Designing an antibody against a DUF2000 domain-containing protein

The target is a DUF2000 domain-containing protein: MEKYQKKLVAVLNKQIEVGTVMNVLAHMAVGLGASVENKDELRLIDYVDADGNSHANISELPFIILKAENSNQLRELRKELIKRNVHFVDFPDFIKSIGTFESPEKSRQVKEENIEYYGIAIFDDWDIVTELTKKFSLWK

The starting antibody Fv, numbered sequentially along each chain, is: VH: QVQLVQSGAEVKKPGASVKVSCKASGYTFTRYLIHWVRQAPGQGLEWMGYINPSNGDTKYNEKFRGKATMTSDTSASTAYMELSSLRSDDTAVYYCARSYGHRKQFSYWGQGTTVTVSS VL: DIVMTQSPSTLSASVGDRVTITCKASQDIYRPVAWYQQKPGKAPKLLISDAKSLRSGVPSRFSGSGSGTEFTLTISSLQPDDFATYFCQQLYEYPLTFGQGTKLEIK

Structure prediction before any mutation:
Amino acid sequence: MEKYQKKLVAVLNKQIEVGTVMNVLAHMAVGLGASVENKDELRLIDYVDADGNSHANISELPFIILKAENSNQLRELRKELIKRNVHFVDFPDFIKSIGTFESPEKSRQVKEENIEYYGIAIFDDWDIVTELTKKFSLWK
Amino acid sequence: QVQLVQSGAEVKKPGASVKVSCKASGYTFTRYLIHWVRQAPGQGLEWMGYINPSNGDTKYNEKFRGKATMTSDTSASTAYMELSSLRSDDTAVYYCARSYGHRKQFSYWGQGTTVTVSS
Amino acid sequence: DIVMTQSPSTLSASVGDRVTITCKASQDIYRPVAWYQQKPGKAPKLLISDAKSLRSGVPSRFSGSGSGTEFTLTISSLQPDDFATYFCQQLYEYPLTFGQGTKLEIK
Repeated sequence: MEKYQKKLVAVLNKQIEVGTVMNVLAHMAVGLGASVENKDELRLIDYVDADGNSHANISELPFIILKAENSNQLRELRKELIKRNVHFVDFPDFIKSIGTFESPEKSRQVKEENIEYYGIAIFDDWDIVTELTKKFSLWK
Repeated sequence: QVQLVQSGAEVKKPGASVKVSCKASGYTFTRYLIHWVRQAPGQGLEWMGYINPSNGDTKYNEKFRGKATMTSDTSASTAYMELSSLRSDDTAVYYCARSYGHRKQFSYWGQGTTVTVSS
Repeated sequence: DIVMTQSPSTLSASVGDRVTITCKASQDIYRPVAWYQQKPGKAPKLLISDAKSLRSGVPSRFSGSGSGTEFTLTISSLQPDDFATYFCQQLYEYPLTFGQGTKLEIK
């Protein structure tokens, strides 16, 4: 079997409307990719089709999309990710309710305990990511 | 490119204070923590604390609480550490360092500032 | 506070040798250990994060392993440029603490 060194996972709050959670995933994926220190770990490649057209910058890594039952499961996951020094991006609810361009200034007024988490995207060692995310099921 | 450039060496008498600067470039200063690390002559490394430039929040190693004061100036992309009531055992090289994202390892370091305290 | 105990304090070795430096944590810290190299008069340089993740640009003769309480840095074939002091650091909880250092001397 092929073994990957790093794992891409997103865990999304199943209680959030699917169109919203798709937007959340996209935002987290941009931040996750941009914050990787060694870009070679993302394994971005150019796929060439039968006509010779390039389809560039697609990761060859699996990107697994899981669901959490609620925000509290994401809150507890986030605590463990921080403690274990895992590379991740999270999406708290106040980004949507405050507005994207104003969110950084207003976020200083929100206590962590009052956050509803919409999702977490993770990129780190295969084994640790698998262990921390094993209780979540695939998004269907 | 990410770069941290520290102020020059300082020679001080006991009882004085010193303020070390750490100017950041090549990234968004307010997005990342700035840590301070001490190395006494011939000794190992000691984490002193951090400042969060986005809001001014600090966390200190309890050993340095009351000795060190960490501040930042976001308009100058510069972090500062002030050492008060200097004693001879405060003689050390002081480094600033930056962690990356939510991760805590120090990928970027300043060149160090030697502070010498002698009568 | 988590104490990181590094051994040996000083290690003398020849070019081409395989060397191993050990760092032991005073409690189970799972994984997050960093390794730094420091040459005289210079700032520390990050080699390895999270026990085994080699930083880009670090020679492949450096490797890290371990979990729980015991972590190792290995240089598979020592080169003259590897003369330095090496530090481990736990990243599990604040205050972030370093090992005492291992001075690697080339014979």

Every structure and binding effect described here comes from computation rather than measurement.

Problem: What do heavy-chain S54Y in CDR-H2 and light-chain Y30F in CDR-L1 do to the starting design?

Solution: They are predicted to impair binding. Originally, heavy-chain S54 hydrogen-bonds through its backbone to target R108, and light-chain Y30 grazes target R84. The mutant cannot be placed reliably on the target, so its contacts offer no explanation. The starting design remains the template, the best design so far.

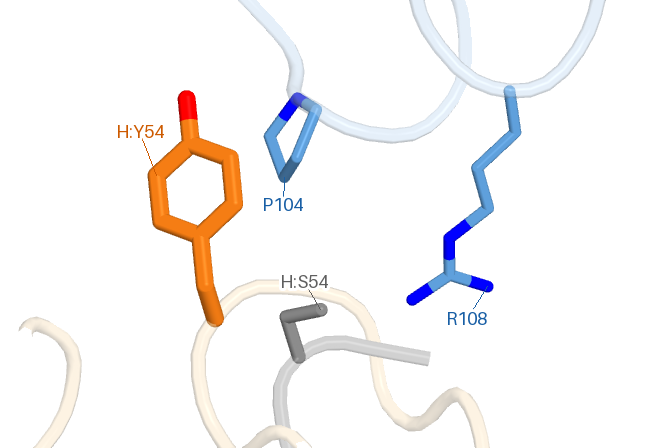
Heavy-chain S54Y near target P104 and R108, with the old side chain gray, the new one orange and target residues blue. In every panel, a dashed line is a polar contact in that particular model; some don't hold up in repeat predictions, and the text doesn't count them.

Problem: What if heavy-chain G101L and H102N in CDR-H3 accompany light-chain Y30F and P32V?

Solution: Predicted affinity increases greatly. Heavy-chain N102 keeps the histidine's contact with target F88 and also reaches I82, while heavy-chain L101 has no steady partner. Light-chain F30 now rests against target R84, and light-chain V32 retains the proline's contacts with target R84 and N85.

Nearby, heavy-chain R103 gains hydrogen bonds to target H87 and the S35 backbone, although light-chain R31 loses its bond to the target R84 backbone. The loops may fit better overall, but no single substitution can be credited. This mutant becomes the template.

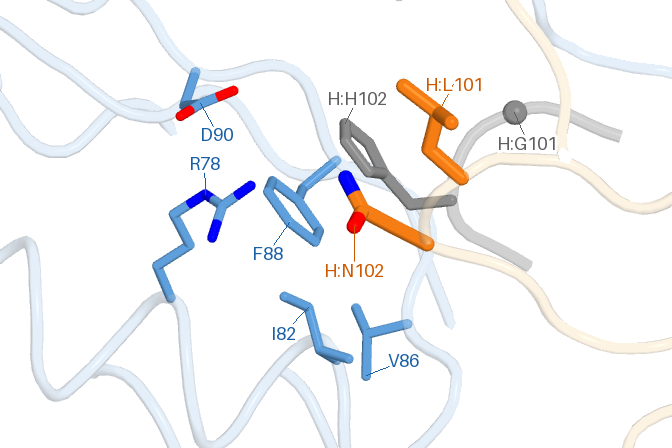
Heavy-chain H102N and G101L near target I82, V86 and F88.

Problem: How does this template respond to heavy-chain S54Y and S107L?

Solution: The predicted effect is negative. Heavy-chain Y54 keeps the backbone bond to target R108 and adds hydrogen bonds to target S107 and the P104 backbone. Heavy-chain L107, like the serine before it, only brushes target E37. Heavy-chain R103 loses its bond to target H87, which may offset the gains. The template stands.

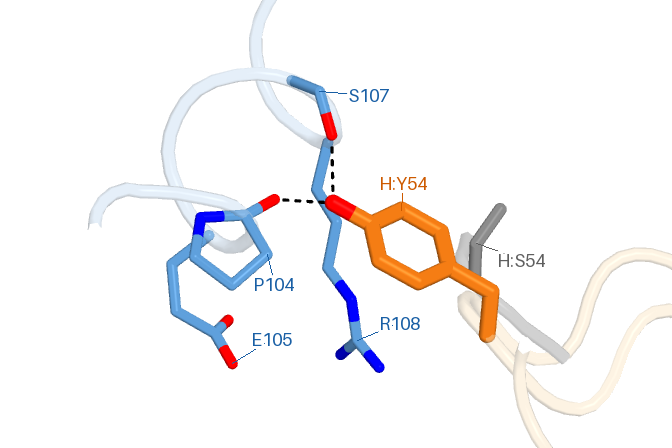
Heavy-chain S54Y beside target P104, S107 and R108.

Problem: What comes of heavy-chain S54T and N102E with light-chain F30L and L91W?

Solution: This set is expected to hurt badly and is dropped. No dependable model of the complex emerges. Glutamate would put a charge where heavy-chain N102 meets the hydrophobic target residues I82 and F88, and tryptophan might crowd the spot where light-chain L91 skims target N85.

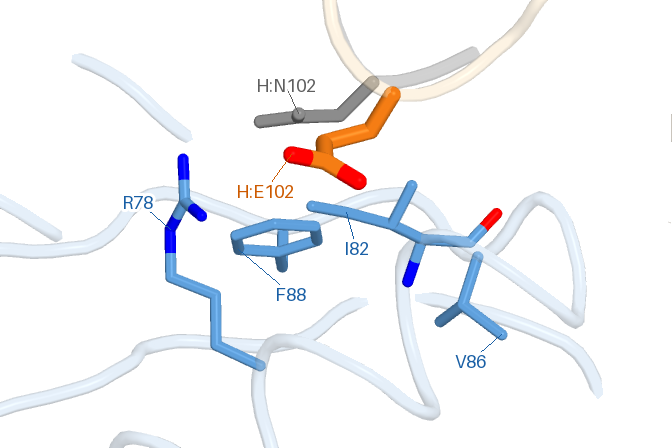
Heavy-chain N102E overlaid on the template's pose, near target I82, V86 and F88.

Problem: What happens when heavy-chain S54Y is paired with its CDR-H2 neighbor N52E?

Solution: The pair is predicted to improve binding. Heavy-chain Y54 lies against target P104 and S107, hydrogen-bonds to S107 and the P104 backbone, and preserves the backbone bond to R108. A ring tipped with a hydroxyl plausibly suits this helix, offering both packing and polar contact. Heavy-chain N102 also gains a bond to the target V86 backbone.

Heavy-chain E52, like the asparagine it replaces, makes no lasting target contact. Since earlier mutants carrying Y54 fare worse, any benefit from the tyrosine appears to depend on context. Both substitutions enter the template.

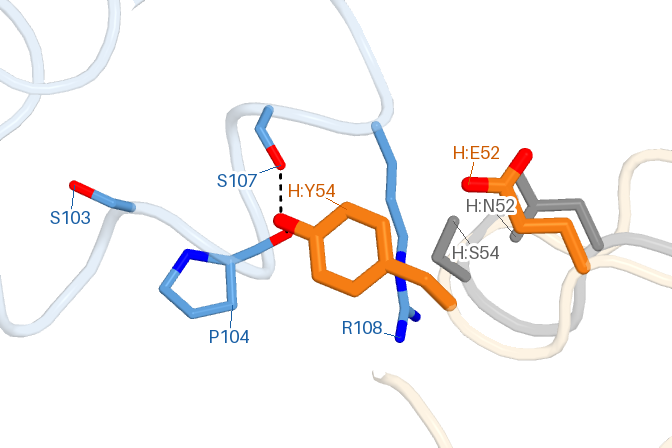
Heavy-chain S54Y and N52E near target P104, S107 and R108.

Problem: How do heavy-chain R103T and light-chain E93D, in CDR-L3, fare?

Solution: Predicted affinity decreases sharply, so neither is kept. In the template, heavy-chain R103 bonds to target H87 and the S35 backbone, and light-chain E93 forms a salt bridge with target K83. Both replacements are shorter and may not reach those partners, though the mutant's placement is uncertain.

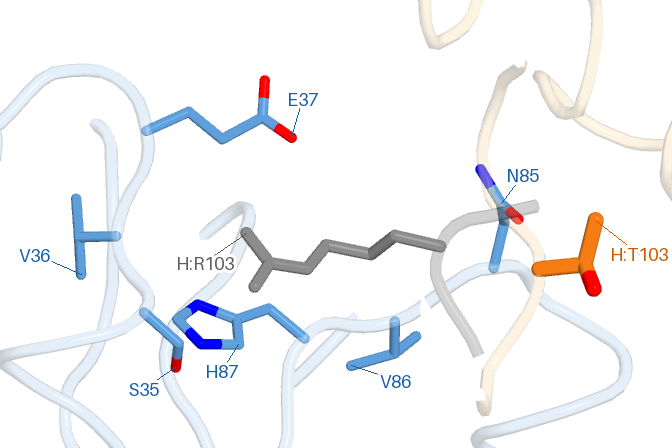
Heavy-chain R103T overlaid on the template's pose, near target S35, N85 and H87.

Problem: What about heavy-chain N102P with light-chain V32Q?

Solution: The predicted effect is strongly negative, and the template is unchanged. With no trustworthy structure for the mutant, only the old contacts offer clues. Proline restricts the backbone and lacks a hydrogen-bond donor, so it could break the link from heavy-chain N102 to target V86. Glutamine may fit less neatly than compact valine against target R84 and N85.

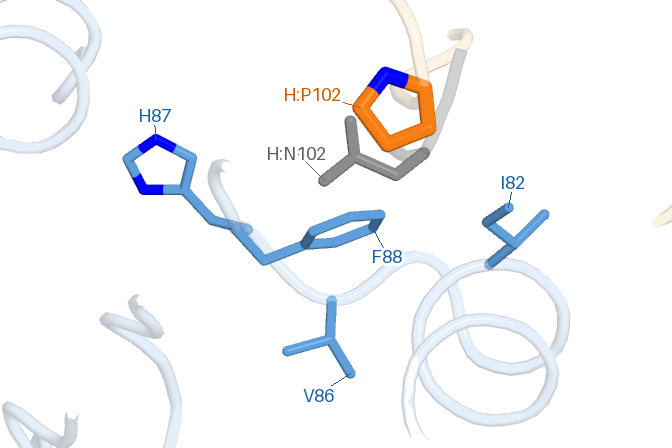
Heavy-chain N102P beside target I82, V86 and F88.

Problem: What follows from heavy-chain Y54R plus light-chain F30M, L91E and Y92F?

Solution: Together they are predicted to impair binding severely, and none is retained. The bound arrangement is unresolved. Arginine would bring a positive charge near target R108, while methionine removes the ring lying against target R84. Either could contribute.

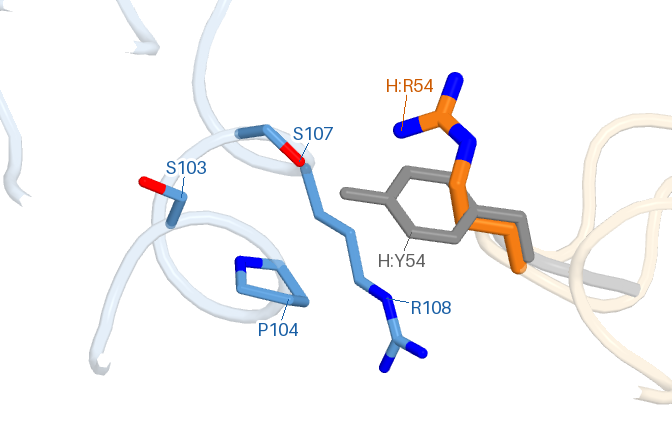
Heavy-chain Y54R overlaid on the template's pose, near target P104, S107 and R108.

Problem: What is the effect of heavy-chain Y100A and S107G with light-chain D50I and Y92F?

Solution: Predicted affinity decreases substantially. In CDR-L2, light-chain I50 still touches target N85 but cannot make the aspartate's hydrogen bond. Light-chain F92 keeps the contact with target K83, and neither new heavy-chain residue engages the target. Elsewhere, heavy-chain Y54 loses its bond to target S107, and heavy-chain N102 leaves target I82 and trades its bond to the V86 backbone for one to the F88 backbone. The cost may be spread across the interface. The template stays.

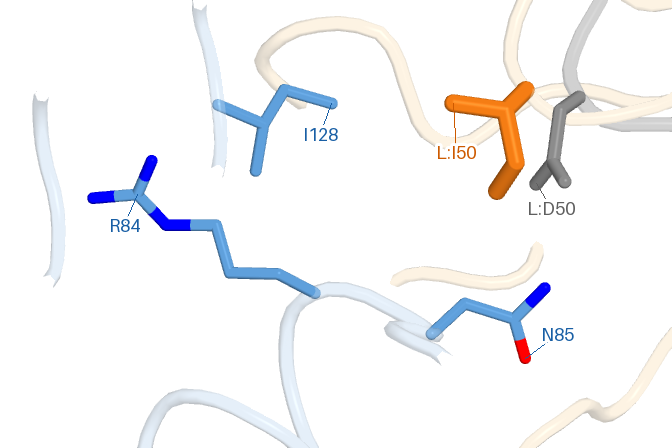
Light-chain D50I near target R84, N85 and I128.

Problem: How does a mutant with heavy-chain Y54E, Y100K, N102Y and R103T compare?

Solution: The combination is expected to hurt. Heavy-chain K100 gains a hydrogen bond to the target S35 backbone, and heavy-chain Y102 bonds to target R78 while covering I82 and F88. However, heavy-chain E54 and T103 merely rest against target P104 and N85, respectively, without their predecessors' hydrogen bonds. Those losses seem to outweigh the gains, and the mutant is set aside.

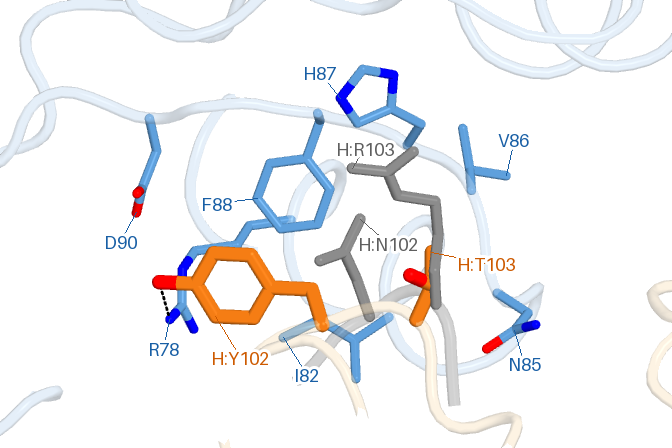
Heavy-chain N102Y and R103T near target R78, I82, N85, H87 and F88.

Problem: What if heavy-chain Y54R comes with just light-chain Y92Q?

Solution: The predicted effect is large and negative. Heavy-chain R54 only grazes target P104 and S107, and light-chain Q92 scarcely reaches target K83, suggesting that flexible polar side chains are poor stand-ins for these rings. CDR-H3 also loses hydrogen bonds to the target backbone at K83 and V86. The template keeps both tyrosines.

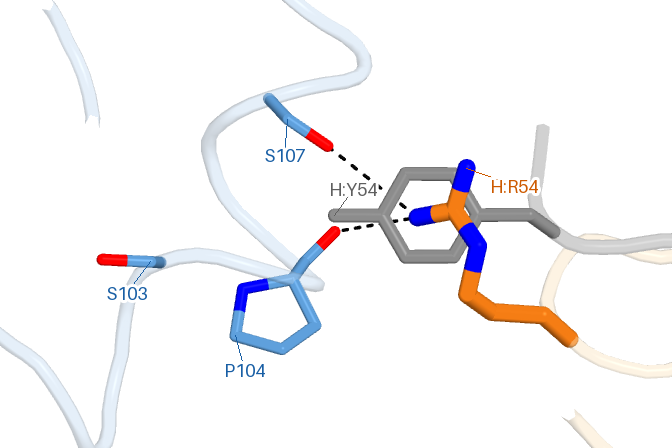
Heavy-chain Y54R beside target S103, P104 and S107.

Problem: Where does heavy-chain S107N lead when combined with light-chain F30P, L91F and Y92A?

Solution: These substitutions are expected to hurt greatly and are discarded. The mutant has no convincing bound position. Proline and alanine remove the rings that cover target R84 and K83, a plausible cost, whereas heavy-chain S107 has no steady contact to lose.

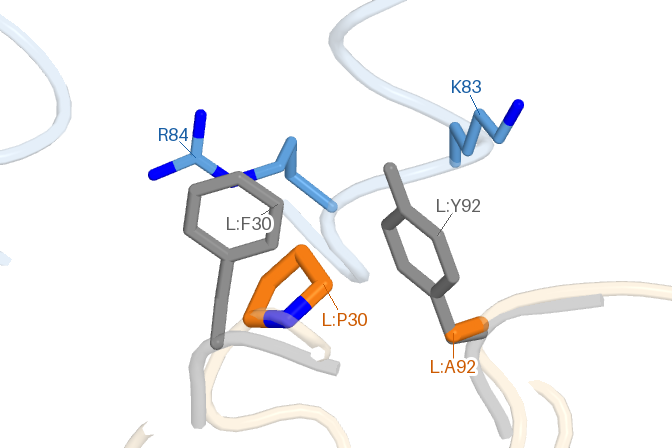
Light-chain F30P and Y92A overlaid on the template's pose, near target K83 and R84.

Problem: What do heavy-chain K104Y and light-chain Y92Q do together?

Solution: They are predicted to impair binding markedly, leaving the template in place. Heavy-chain K104 hydrogen-bonds to the backbone of target I82 and K83 at the end of a helix, where exposed carbonyls tend to welcome a positive charge. Tyrosine probably cannot fill that role, and glutamine may again loosen the contact with target K83. The mutant's structure is too uncertain to confirm either idea.

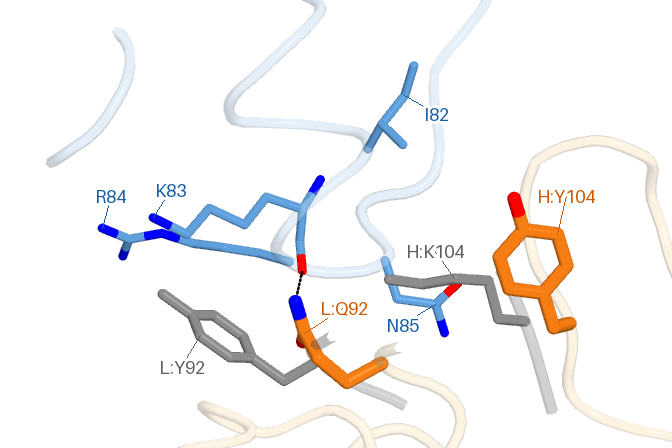
Heavy-chain K104Y and light-chain Y92Q near target I82, K83 and N85.

Problem: How do heavy-chain L101D and K104A change the picture?

Solution: Predicted affinity decreases steeply, and neither is adopted. In the template, heavy-chain L101 sits against target I82. Aspartate would place a charge by that hydrophobic side chain, and alanine lacks the lysine's reach to the target backbone. Both explanations are tentative, since no reliable complex is obtained.

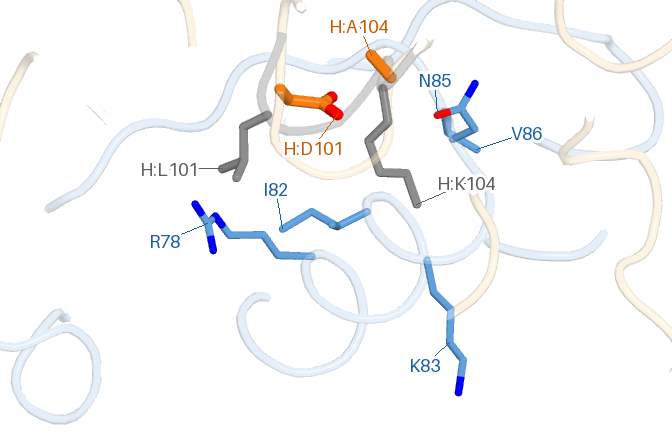
Heavy-chain K104A and L101D overlaid on the template's pose, near target I82, K83 and N85.

The best design overall carries heavy-chain N52E, S54Y, G101L and H102N with light-chain Y30F and P32V. It is predicted to bind far better than the start, with moderate confidence in the modelled interface.

Its sequence is: VH: QVQLVQSGAEVKKPGASVKVSCKASGYTFTRYLIHWVRQAPGQGLEWMGYIEPYNGDTKYNEKFRGKATMTSDTSASTAYMELSSLRSDDTAVYYCARSYLNRKQFSYWGQGTTVTVSS VL: DIVMTQSPSTLSASVGDRVTITCKASQDIFRVVAWYQQKPGKAPKLLISDAKSLRSGVPSRFSGSGSGTEFTLTISSLQPDDFATYFCQQLYEYPLTFGQGTKLEIK

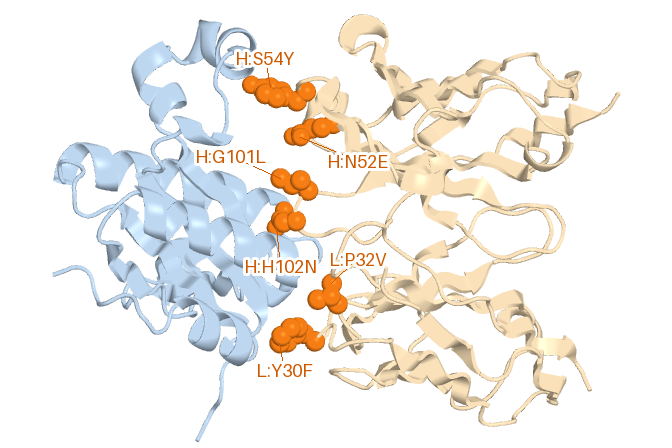
The final complex, with the target pale blue, the binder pale orange and side chains that differ from the start as orange spheres.

The predictions favor a binder whose CDR-H3 grips the target from I82 to F88. On the heavy chain, that means hydrophobic L101 against target I82, compact, neutral N102 by target F88 and V86, and long, positive R103 and K104 reaching the target backbone. Target N85 suits polar partners such as heavy-chain Q105 and light-chain D50. At target P104 and S107, heavy-chain Y54 is favored in the company of heavy-chain E52.

On the light chain, the favored pattern is aromatic F30 and Y92 against target R84 and K83, compact V32 beside target N85, and salt bridges from R31 to target D124 and from E93 to target K83. Because every mutant combines substitutions, the cautions are inferences: avoid shortening the basic CDR-H3 residues, placing acids by target I82 and F88, putting a charge at heavy-chain position 54, or stripping away the light-chain rings.